# Fitting a helical minibinder to an enediyne chromoprotein

The starting design is a lysine-rich minibinder of 69 residues, and the prediction cannot settle on where it sits. Its target is the enediyne antibiotic chromoprotein from Actinomadura. Every structure described here, like every gain, loss or lack of change, is a computed estimate rather than a measurement.

Target sequence: MAGVTATMGMGLLMGAQTGALADVAPTAPTATVTPSTGLTDGATVQIAASGFGANETLTAGQCATVDGKAACNVNNRTELTTDGSGGASAAMVVNRSFEAVFADDGTFAGTVDCGTAACYIGVGNFSGQGDQVPIGFR

Starting binder: MSKKERKKIIKNVRKYFEWVGFFARRGGGSKKKAKKFMKKLFKELQGYDPDDDKELKELRKQMKKFINA

The predicted pose of the binder on its target:
């Protein structure tokens, strides 16, 4: 019975982390975007969402952070409907440059250029659950 | 109010409603400001011709749920 040695070894390996690994539980809804790098203006990406409620409506949109707030493209949103397992997929066209509005009040946020600004795809529901996936343009 | 004018307003409300939930709340915006904006849009929709429209009725229910959450 080598359980004493193996137990101490296993516990020490698990405890070697600095406590900053009280990480995100995998119960949060997530999304992926494929491809997410090397994009050109007008490229089509595939969005995959998981961990949402069943038969739930999601919105995907292209955004950047402007003045510390989400500023999103008025023209390139995509609706997804989850299946009984809480997953969905859809294609979406992305643009290198877009006119943005602030998500919280719909006011004009200016023109975003994703060649210089950090852009992402947001995928979420009306309850505020979702994910933000960084995207990069060539 | 004509059906054309009503359809344009519903389209504009839908355009903004679909992002306010997630994007405003997760994107660093004000939850209070987003609720206030949604409440304003909801009132504009209720000032309309009482013609029943299934899409409009469902949209109002979802907006009210967001406002009261």
């Amino acid at each position: 019975m080598a359980g004493v040695t193996a137990t101490m070894g296993m516990g020490l390996l698990m405890g070697a982390q600095t406590g900053a690994l009280a990480d995100v539980a995998p119960t949060a809804p997530t999304a992926t975007v494929t491809p997410s790098t090397g994009l050109t203006d007008g490229a089509t990406v595939q969005i995959a969402a998981s961990g949402f409620g069943a038969n739930e409506t999601l919105t995907a949109g292209q955004c950047a952070t402007v003045d510390g707030k989400a500023a999103c493209n008025v023209n390139n949103r995509t609706e997804l409907t989850t299946d009984g397992s809480g997953g969905a997929s859809a294609a979406m066209v992305v643009n290198r440059s877009f006119e943005a509005v602030f998500a919280d009040d719909g006011t004009f946020a200016g023109t975003v250029d994703c060649g210089t600004a950090a852009c992402y795809i947001g995928v979420g529901n009306f309850s505020g659950q979702g994910d933000q996936v960084p995207i990069g343009f060539r | 109010m004509s059906k054309k004018e009503r359809k344009k307003i519903i389209k504009n409300v839908r355009k903004y409603f679909e992002w306010v939930g997630f994007f405003a709340r997760r994107g660093g915006g004000s939850k209070k400001k987003a609720k206030k904006f949604m409440k304003k849009l909801f009132k504009e929709l209720q000032g309309y011709d009482p013609d029943d429209d299934k899409e409009l009725k469902e949209l109002r229910k979802q907006m009210k749920k967001f406002i009261n959450a």

Each mutant is made from the best design so far, the working design, and compared with it. Substitutions are always in the binder, and since they come in threes, an outcome can seldom be pinned on one residue.

## The faces of the binder's helices

The first mutant is S30->H + A34->H + F37->I, in helix 2 and the loop before it, where the old residues have no assignable partners. It comes out behind in the prediction. The binder still has no reliable placement, so there are no contacts to explain why.

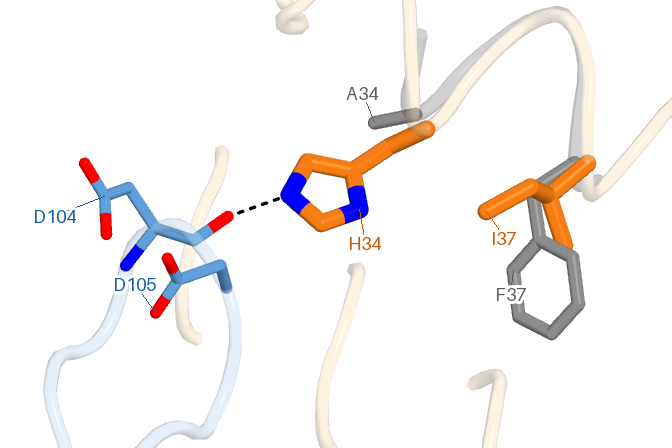
F37->I and A34->H near target D104 and D105, with the old binder laid onto the new pose; old side chains are gray, new ones orange and target residues blue. Each close-up shows one of several predicted models, with close polar atoms joined by dashes; the text goes by what most predictions agree on, which may be fewer bonds.

K15->F + W19->F + Q62->R changes two positions in helix 1 and one in helix 3, again without known partners. The result is a predicted loss. This binder also fails to find a definite site, despite its extra aromatic ring.

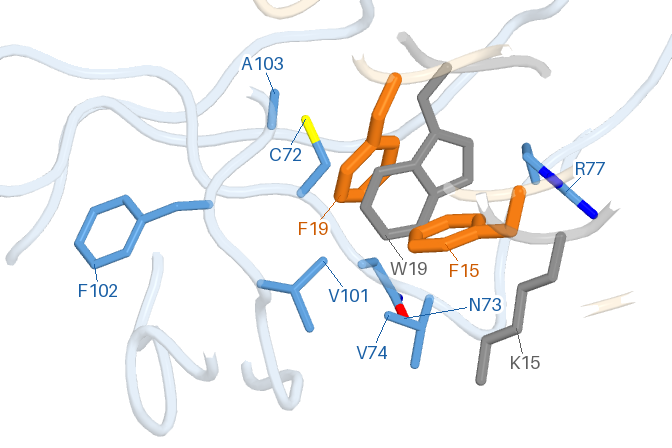
W19->F and K15->F beside target C72, V74, R77 and A103.

K15->M + E18->I + F66->G removes two charges from helix 1 and a ring from helix 3, none with established contacts. Computed binding goes up sharply, and this becomes the working design. Helix 1 now lies across the target's strands. M15 rests against target T59, T78 and E79, and its backbone hydrogen-bonds to that threonine. I18 fits among target T57, T59, N125 and F126, while G66 only grazes the last of these. Nonpolar side chains probably cover the threonine methyls and aromatic ring more easily than charged ones, which are costly to strip of water, though losing F66 may also contribute.

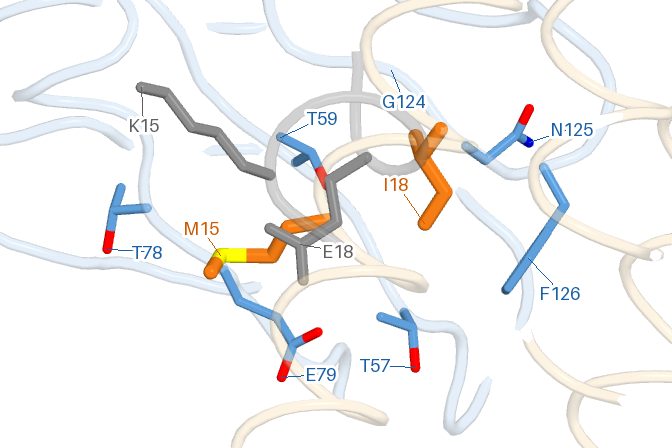
E18->I and K15->M with target T57, T59, E79, N125 and F126.

## Helix 1 across the target's strands

Next comes W19->L + G28->A + E55->K. W19 lies against target T59, C72, V74, R77 and A103, G28 skims target G68 to A70, and E55 has no lasting partner. The predicted loss is large, and the binder's placement becomes uncertain. A smaller side chain, a stiffer loop or the charge reversal could each be responsible.

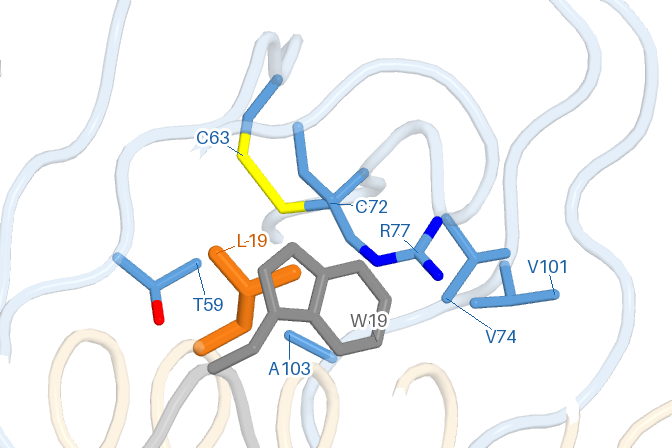
W19->L among target T59, C72, V74, R77 and A103.

W19->F + F23->T + A34->E alters the same tryptophan along with F23, which covers target G61, C63, A70, C72, A103, Y120 and G122, and A34, which meets target D104. The set is predicted to destabilize the complex severely, and no clear docking remains. Threonine is probably too small and polar for the patch under F23, and E34 would bring one acid up to another.

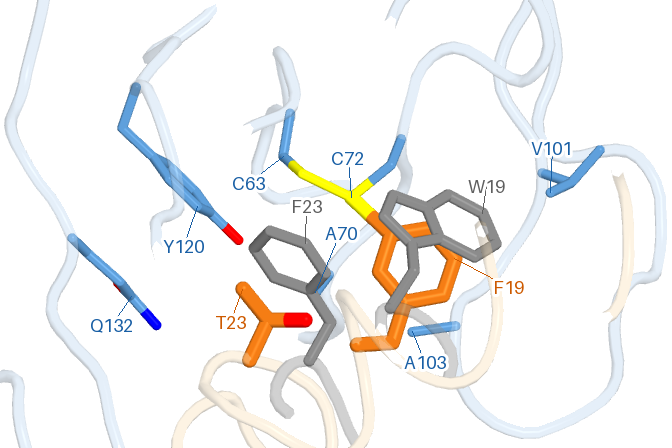
W19->F and F23->T with target C63, A70, C72 and Y120.

In F17->V + A34->M + L59->F, the old F17 and L59 both touch target F126, and A34 adjoins target D104. This mutant falls far behind in the prediction and has no settled position. Resizing two neighbours of the target's ring may spoil their fit, or methionine may crowd the aspartate.

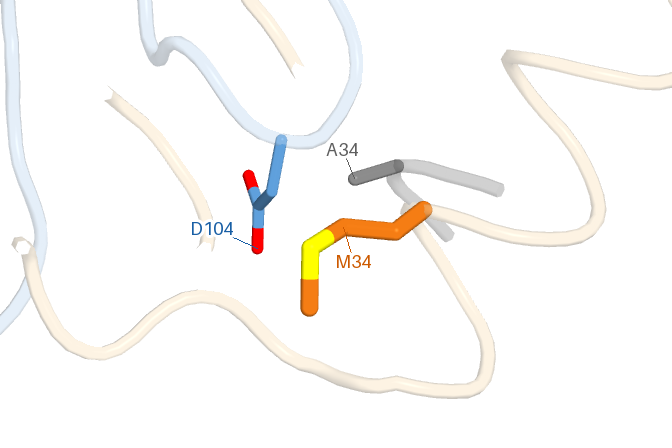
A34->M next to target D104.

W19->M + G21->Y + F23->T replaces both rings that meet target C72 and A103, plus a glycine that brushes target G128. Computed binding drops steeply, and the site is no longer defined. A second loss involving T23 suggests that F23 matters, although a tyrosine could also be too bulky at position 21.

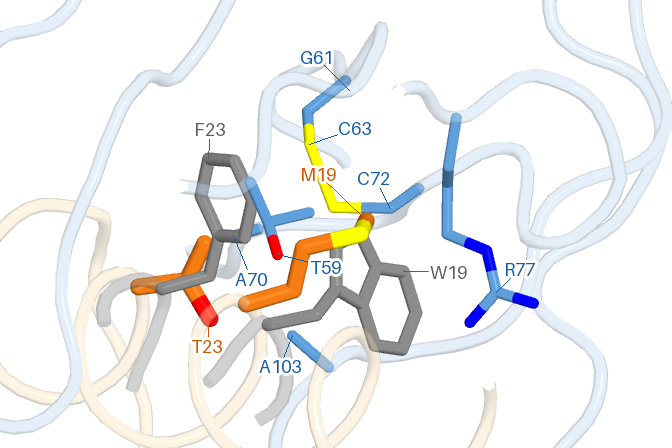
W19->M and F23->T with target T59, C63, A70, C72 and A103.

M15->I + W19->L + G66->F changes two residues lying over target T59 and restores the ring near target F126. It is expected to hurt, though the binder stays docked. I15 keeps the backbone hydrogen bond but no longer lies against target T59 or T78, L19 reaches only target T59 and R77, and F66 meets target F126. Meanwhile R25 gains a hold on target F126 and R14 loses one. The cost may lie in this rearrangement as much as in any one side chain.

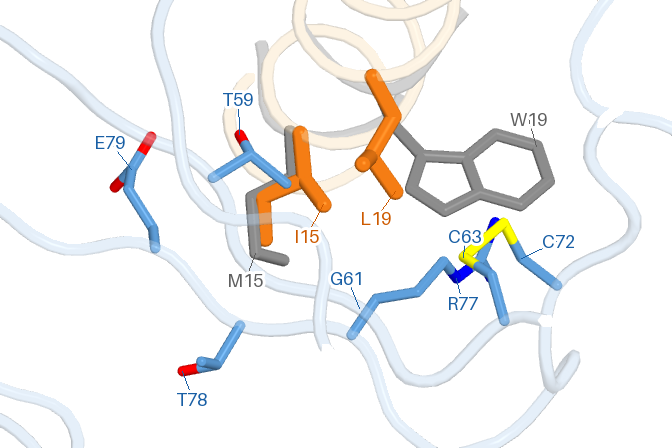
W19->L and M15->I with target T59, C72, R77, T78 and E79.

In R14->H + I18->A + A34->H, the old R14 forms a salt bridge with target E79 and, like I18, touches target T57 and F126; A34 sits by target D104. A large predicted loss follows. H14 and A18 retain only target F126, and M15 loses its hydrogen bond. H34 adds a backbone bond to target D104, apparently too little to offset the missing salt bridge and nonpolar bulk.

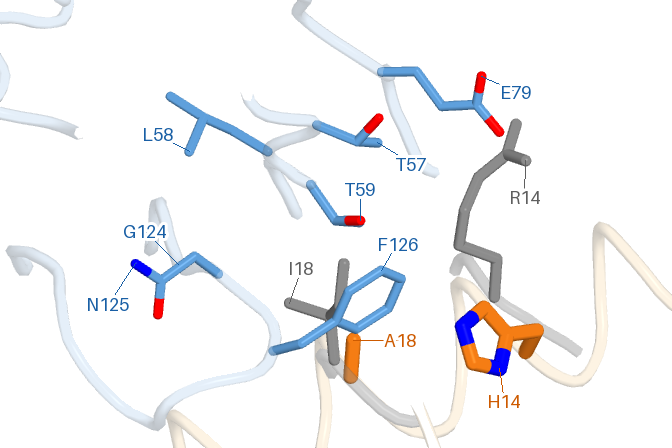
I18->A and R14->H with target T57, T59, E79 and F126.

## The target's flanking loops and the surface between them

I10->A + R25->K + K65->E involves two residues without steady partners and R25, which lightly touches target F126 to G128. It is expected to hurt badly, and the binder cannot be placed with confidence. The contacts do not explain this; a change in the binder's own packing or charge is possible.

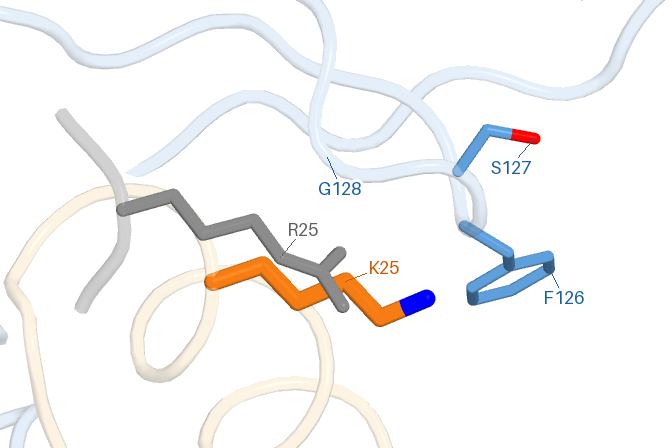
R25->K beside target F126, S127 and G128.

F23->V + G28->S + L59->F alters the ring over target C63 and C72, the glycine near target A70 and the leucine against target F126. Computed binding goes far down, leaving no dependable pose. Valine is nonpolar, so if position 23 is the cause, it probably needs size as well as hydrophobicity.

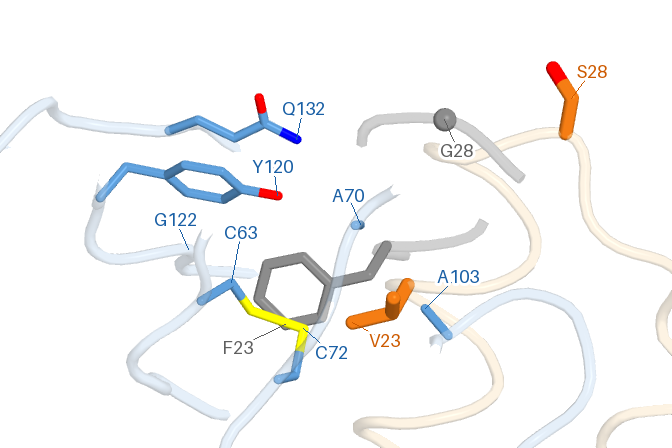
F23->V and G28->S with target C63, A70, C72 and Y120.

I18->G + W19->F + R26->Q changes two neighbours of target T59, along with R26, which hydrogen-bonds to target G130 and Q132. The mutant comes out far behind in the prediction. G18 hardly reaches target T59 and F126, F19 contacts target C72, R77, V101 and A103, and Q26 bonds to the backbone of target G128. As in the A18 mutant, M15 loses its hydrogen bond, suggesting that isoleucine helps seat this stretch of helix.

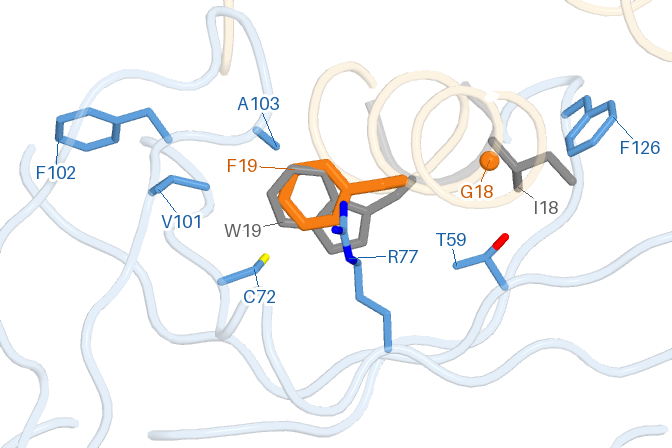
W19->F and I18->G with target T59, C72, R77, A103 and F126.

A24->K + S30->N + K33->I faces the target's acidic loop. A24 grazes target D104, S30 bonds to it through the backbone, and K33 forms a salt bridge with target D105 while lying near the like charge of target K69. The predicted destabilization is large, with no clear placement left. Losing the salt bridge is a plausible cause, as is crowding by K24.

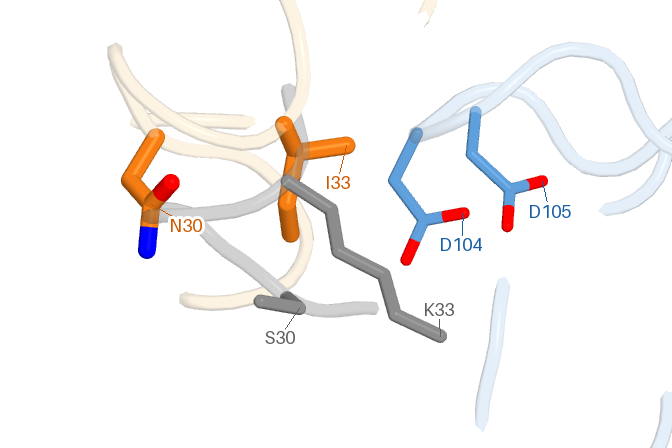
K33->I and S30->N beside target D104 and D105.

In V20->A + D49->G + Q62->G, the old V20 just reaches target A103, D49 lies in a loop without steady target contact, and Q62 leans on target F126. This is predicted to stabilize the complex, and all three substitutions are carried forward. A20 and G62 make only glancing contacts, and G49 none. Elsewhere N12 gains a hydrogen bond to target R77 and I18 reaches target G124, while M15 gives up its hydrogen bond, which is evidently dispensable. Smaller side chains may let helix 1 settle differently.

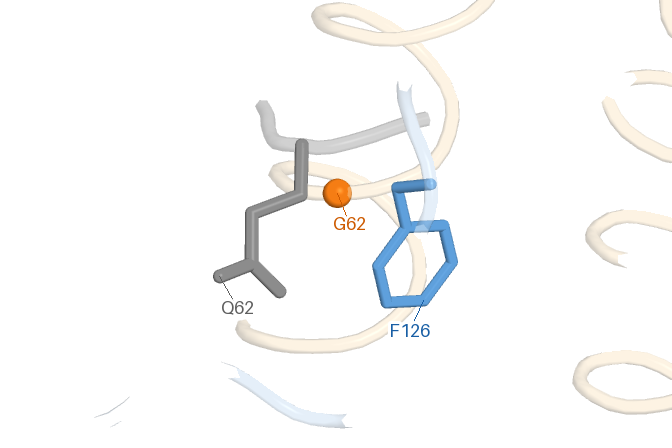
Q62->G next to target F126.

## Helix 1 and the turn into helix 2

G28->L + A34->K + G66->F enlarges three small residues. G28 skims target G68 to A70, A34 now shares a backbone hydrogen bond with target D104, and G66 brushes target F126 and S127. The result is a heavy predicted loss and an undefined pose. The turn may lack room for leucine, or may need backbone angles that favor glycine.

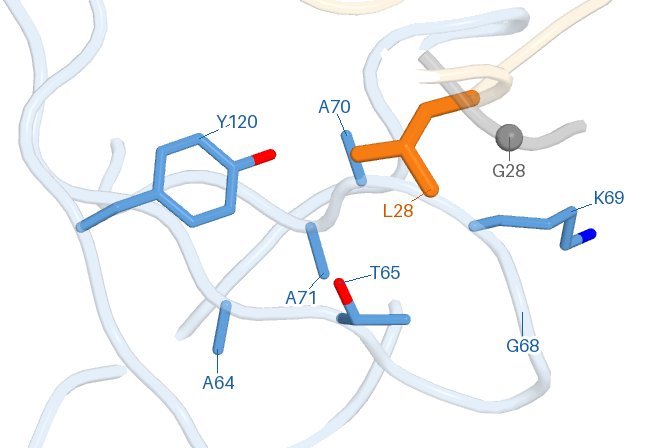
G28->L near target G68, K69 and A70, with the mutant laid onto the earlier design's pose.

In Y16->D + W19->L + E55->K, the old Y16 lightly touches target V74 and V101, W19 now spans target T59, A60, G61, C63, C72 and G122, and E55 still has no steady partner. Computed binding falls a long way, and the binder loses its defined seat. Either the removal of two rings or the charge reversal could account for it.

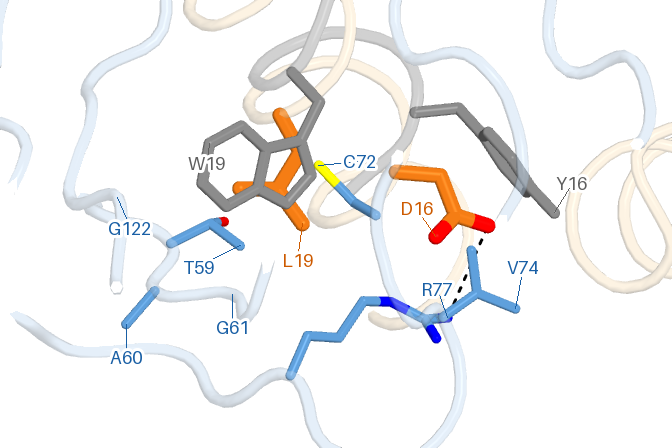
W19->L and Y16->D with target T59, G61, C72, V74 and R77.

Y16->D + W19->L + S30->D replaces the same two rings, together with the serine whose backbone bonds to target D104. It comes out ahead in the prediction and becomes the working design. D16 forms a salt bridge with target R77, L19 touches only target T59, and D30 keeps the backbone bond. The new charge pair may compensate for the lost aromatic surface. Only positions 30 and 55 separate this mutant from the previous one, so D30 helps, K55 hurts, or both.

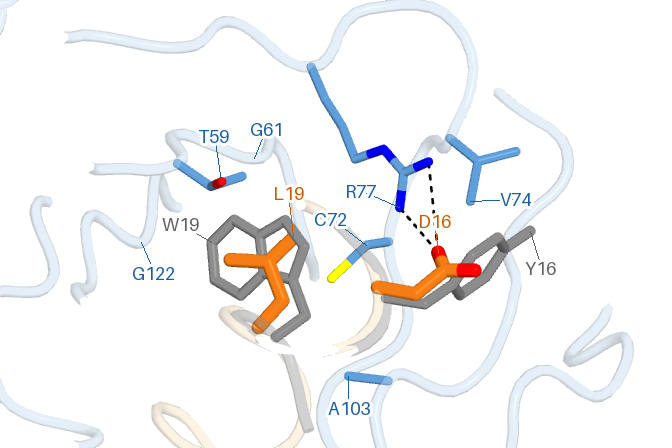
W19->L and Y16->D with target T59, C72, R77 and A103.

R25->K + G28->A + P50->M changes an arginine that hydrogen-bonds to the backbone of target S127, a glycine paired backbone to backbone with target A70, and a proline without steady contacts. It is predicted to destabilize the complex. K25 stays against target G128 but lacks the hydrogen bond, A28 keeps its backbone pairing, and M50 finds no partner. The missing arginine bond is the most visible explanation, though the loop substitutions could contribute.

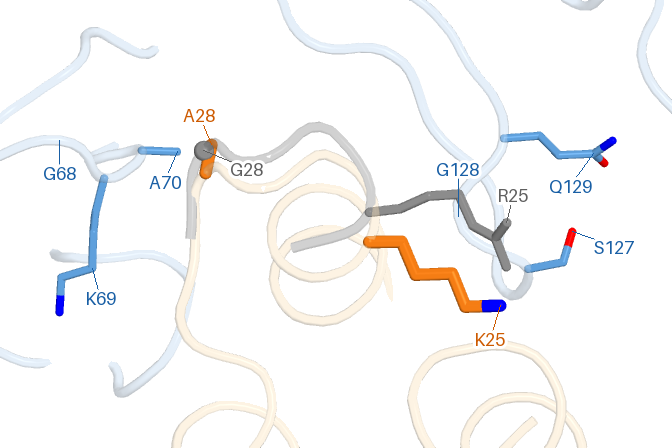
R25->K and G28->A with target K69, A70, S127 and G128.

## The interface as a whole

The best design combines K15->M + E18->I + F66->G, then V20->A + D49->G + Q62->G, then Y16->D + W19->L + S30->D. It finishes far ahead of the start in the prediction, with a confidently modelled interface.

Final binder: MSKKERKKIIKNVRMDFILAGFFARRGGGDKKKAKKFMKKLFKELQGYGPDDDKELKELRKGMKKGINA

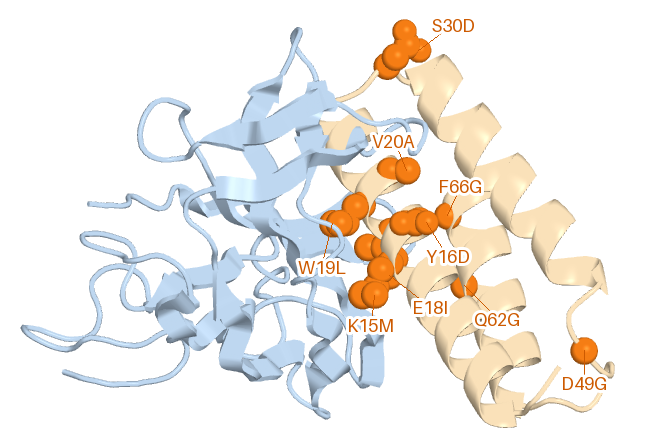
The final complex, with the target pale blue, the binder pale orange and the side chains that differ from the start as orange spheres.

The predictions favor a helix that lays a nonpolar face across the target's strands. M15, I18 and L19 gather around target T59, F22 lies along target G122, G124 and G128 to Q132, and F23 covers target C63, A70, C72 and Y120. Position 18 appears to need aliphatic bulk and position 23 a large ring, whereas leucine can serve at 19 in the right company. F17, I18 and L59 surround target F126. F22 is never varied, so its case rests on contacts alone.

Around that core, the predictions favor complementary polar groups: R14 for target E79, D16 for target R77, K33 for target D105, and R25 for the backbone of target S127. The turn adds backbone hydrogen bonds from G28 to target A70 and from D30 to target D104, with A34 and F37 resting on the same acidic loop.

The changes to avoid, as far as grouped substitutions can show, are shrinking positions 18 or 23, enlarging 28 or 34, removing the salt bridges, and putting lysine at 25 or 55. Extra bulk is no guarantee of a predicted gain, since the favored design has smaller side chains than the start at 16, 19, 20, 62 and 66.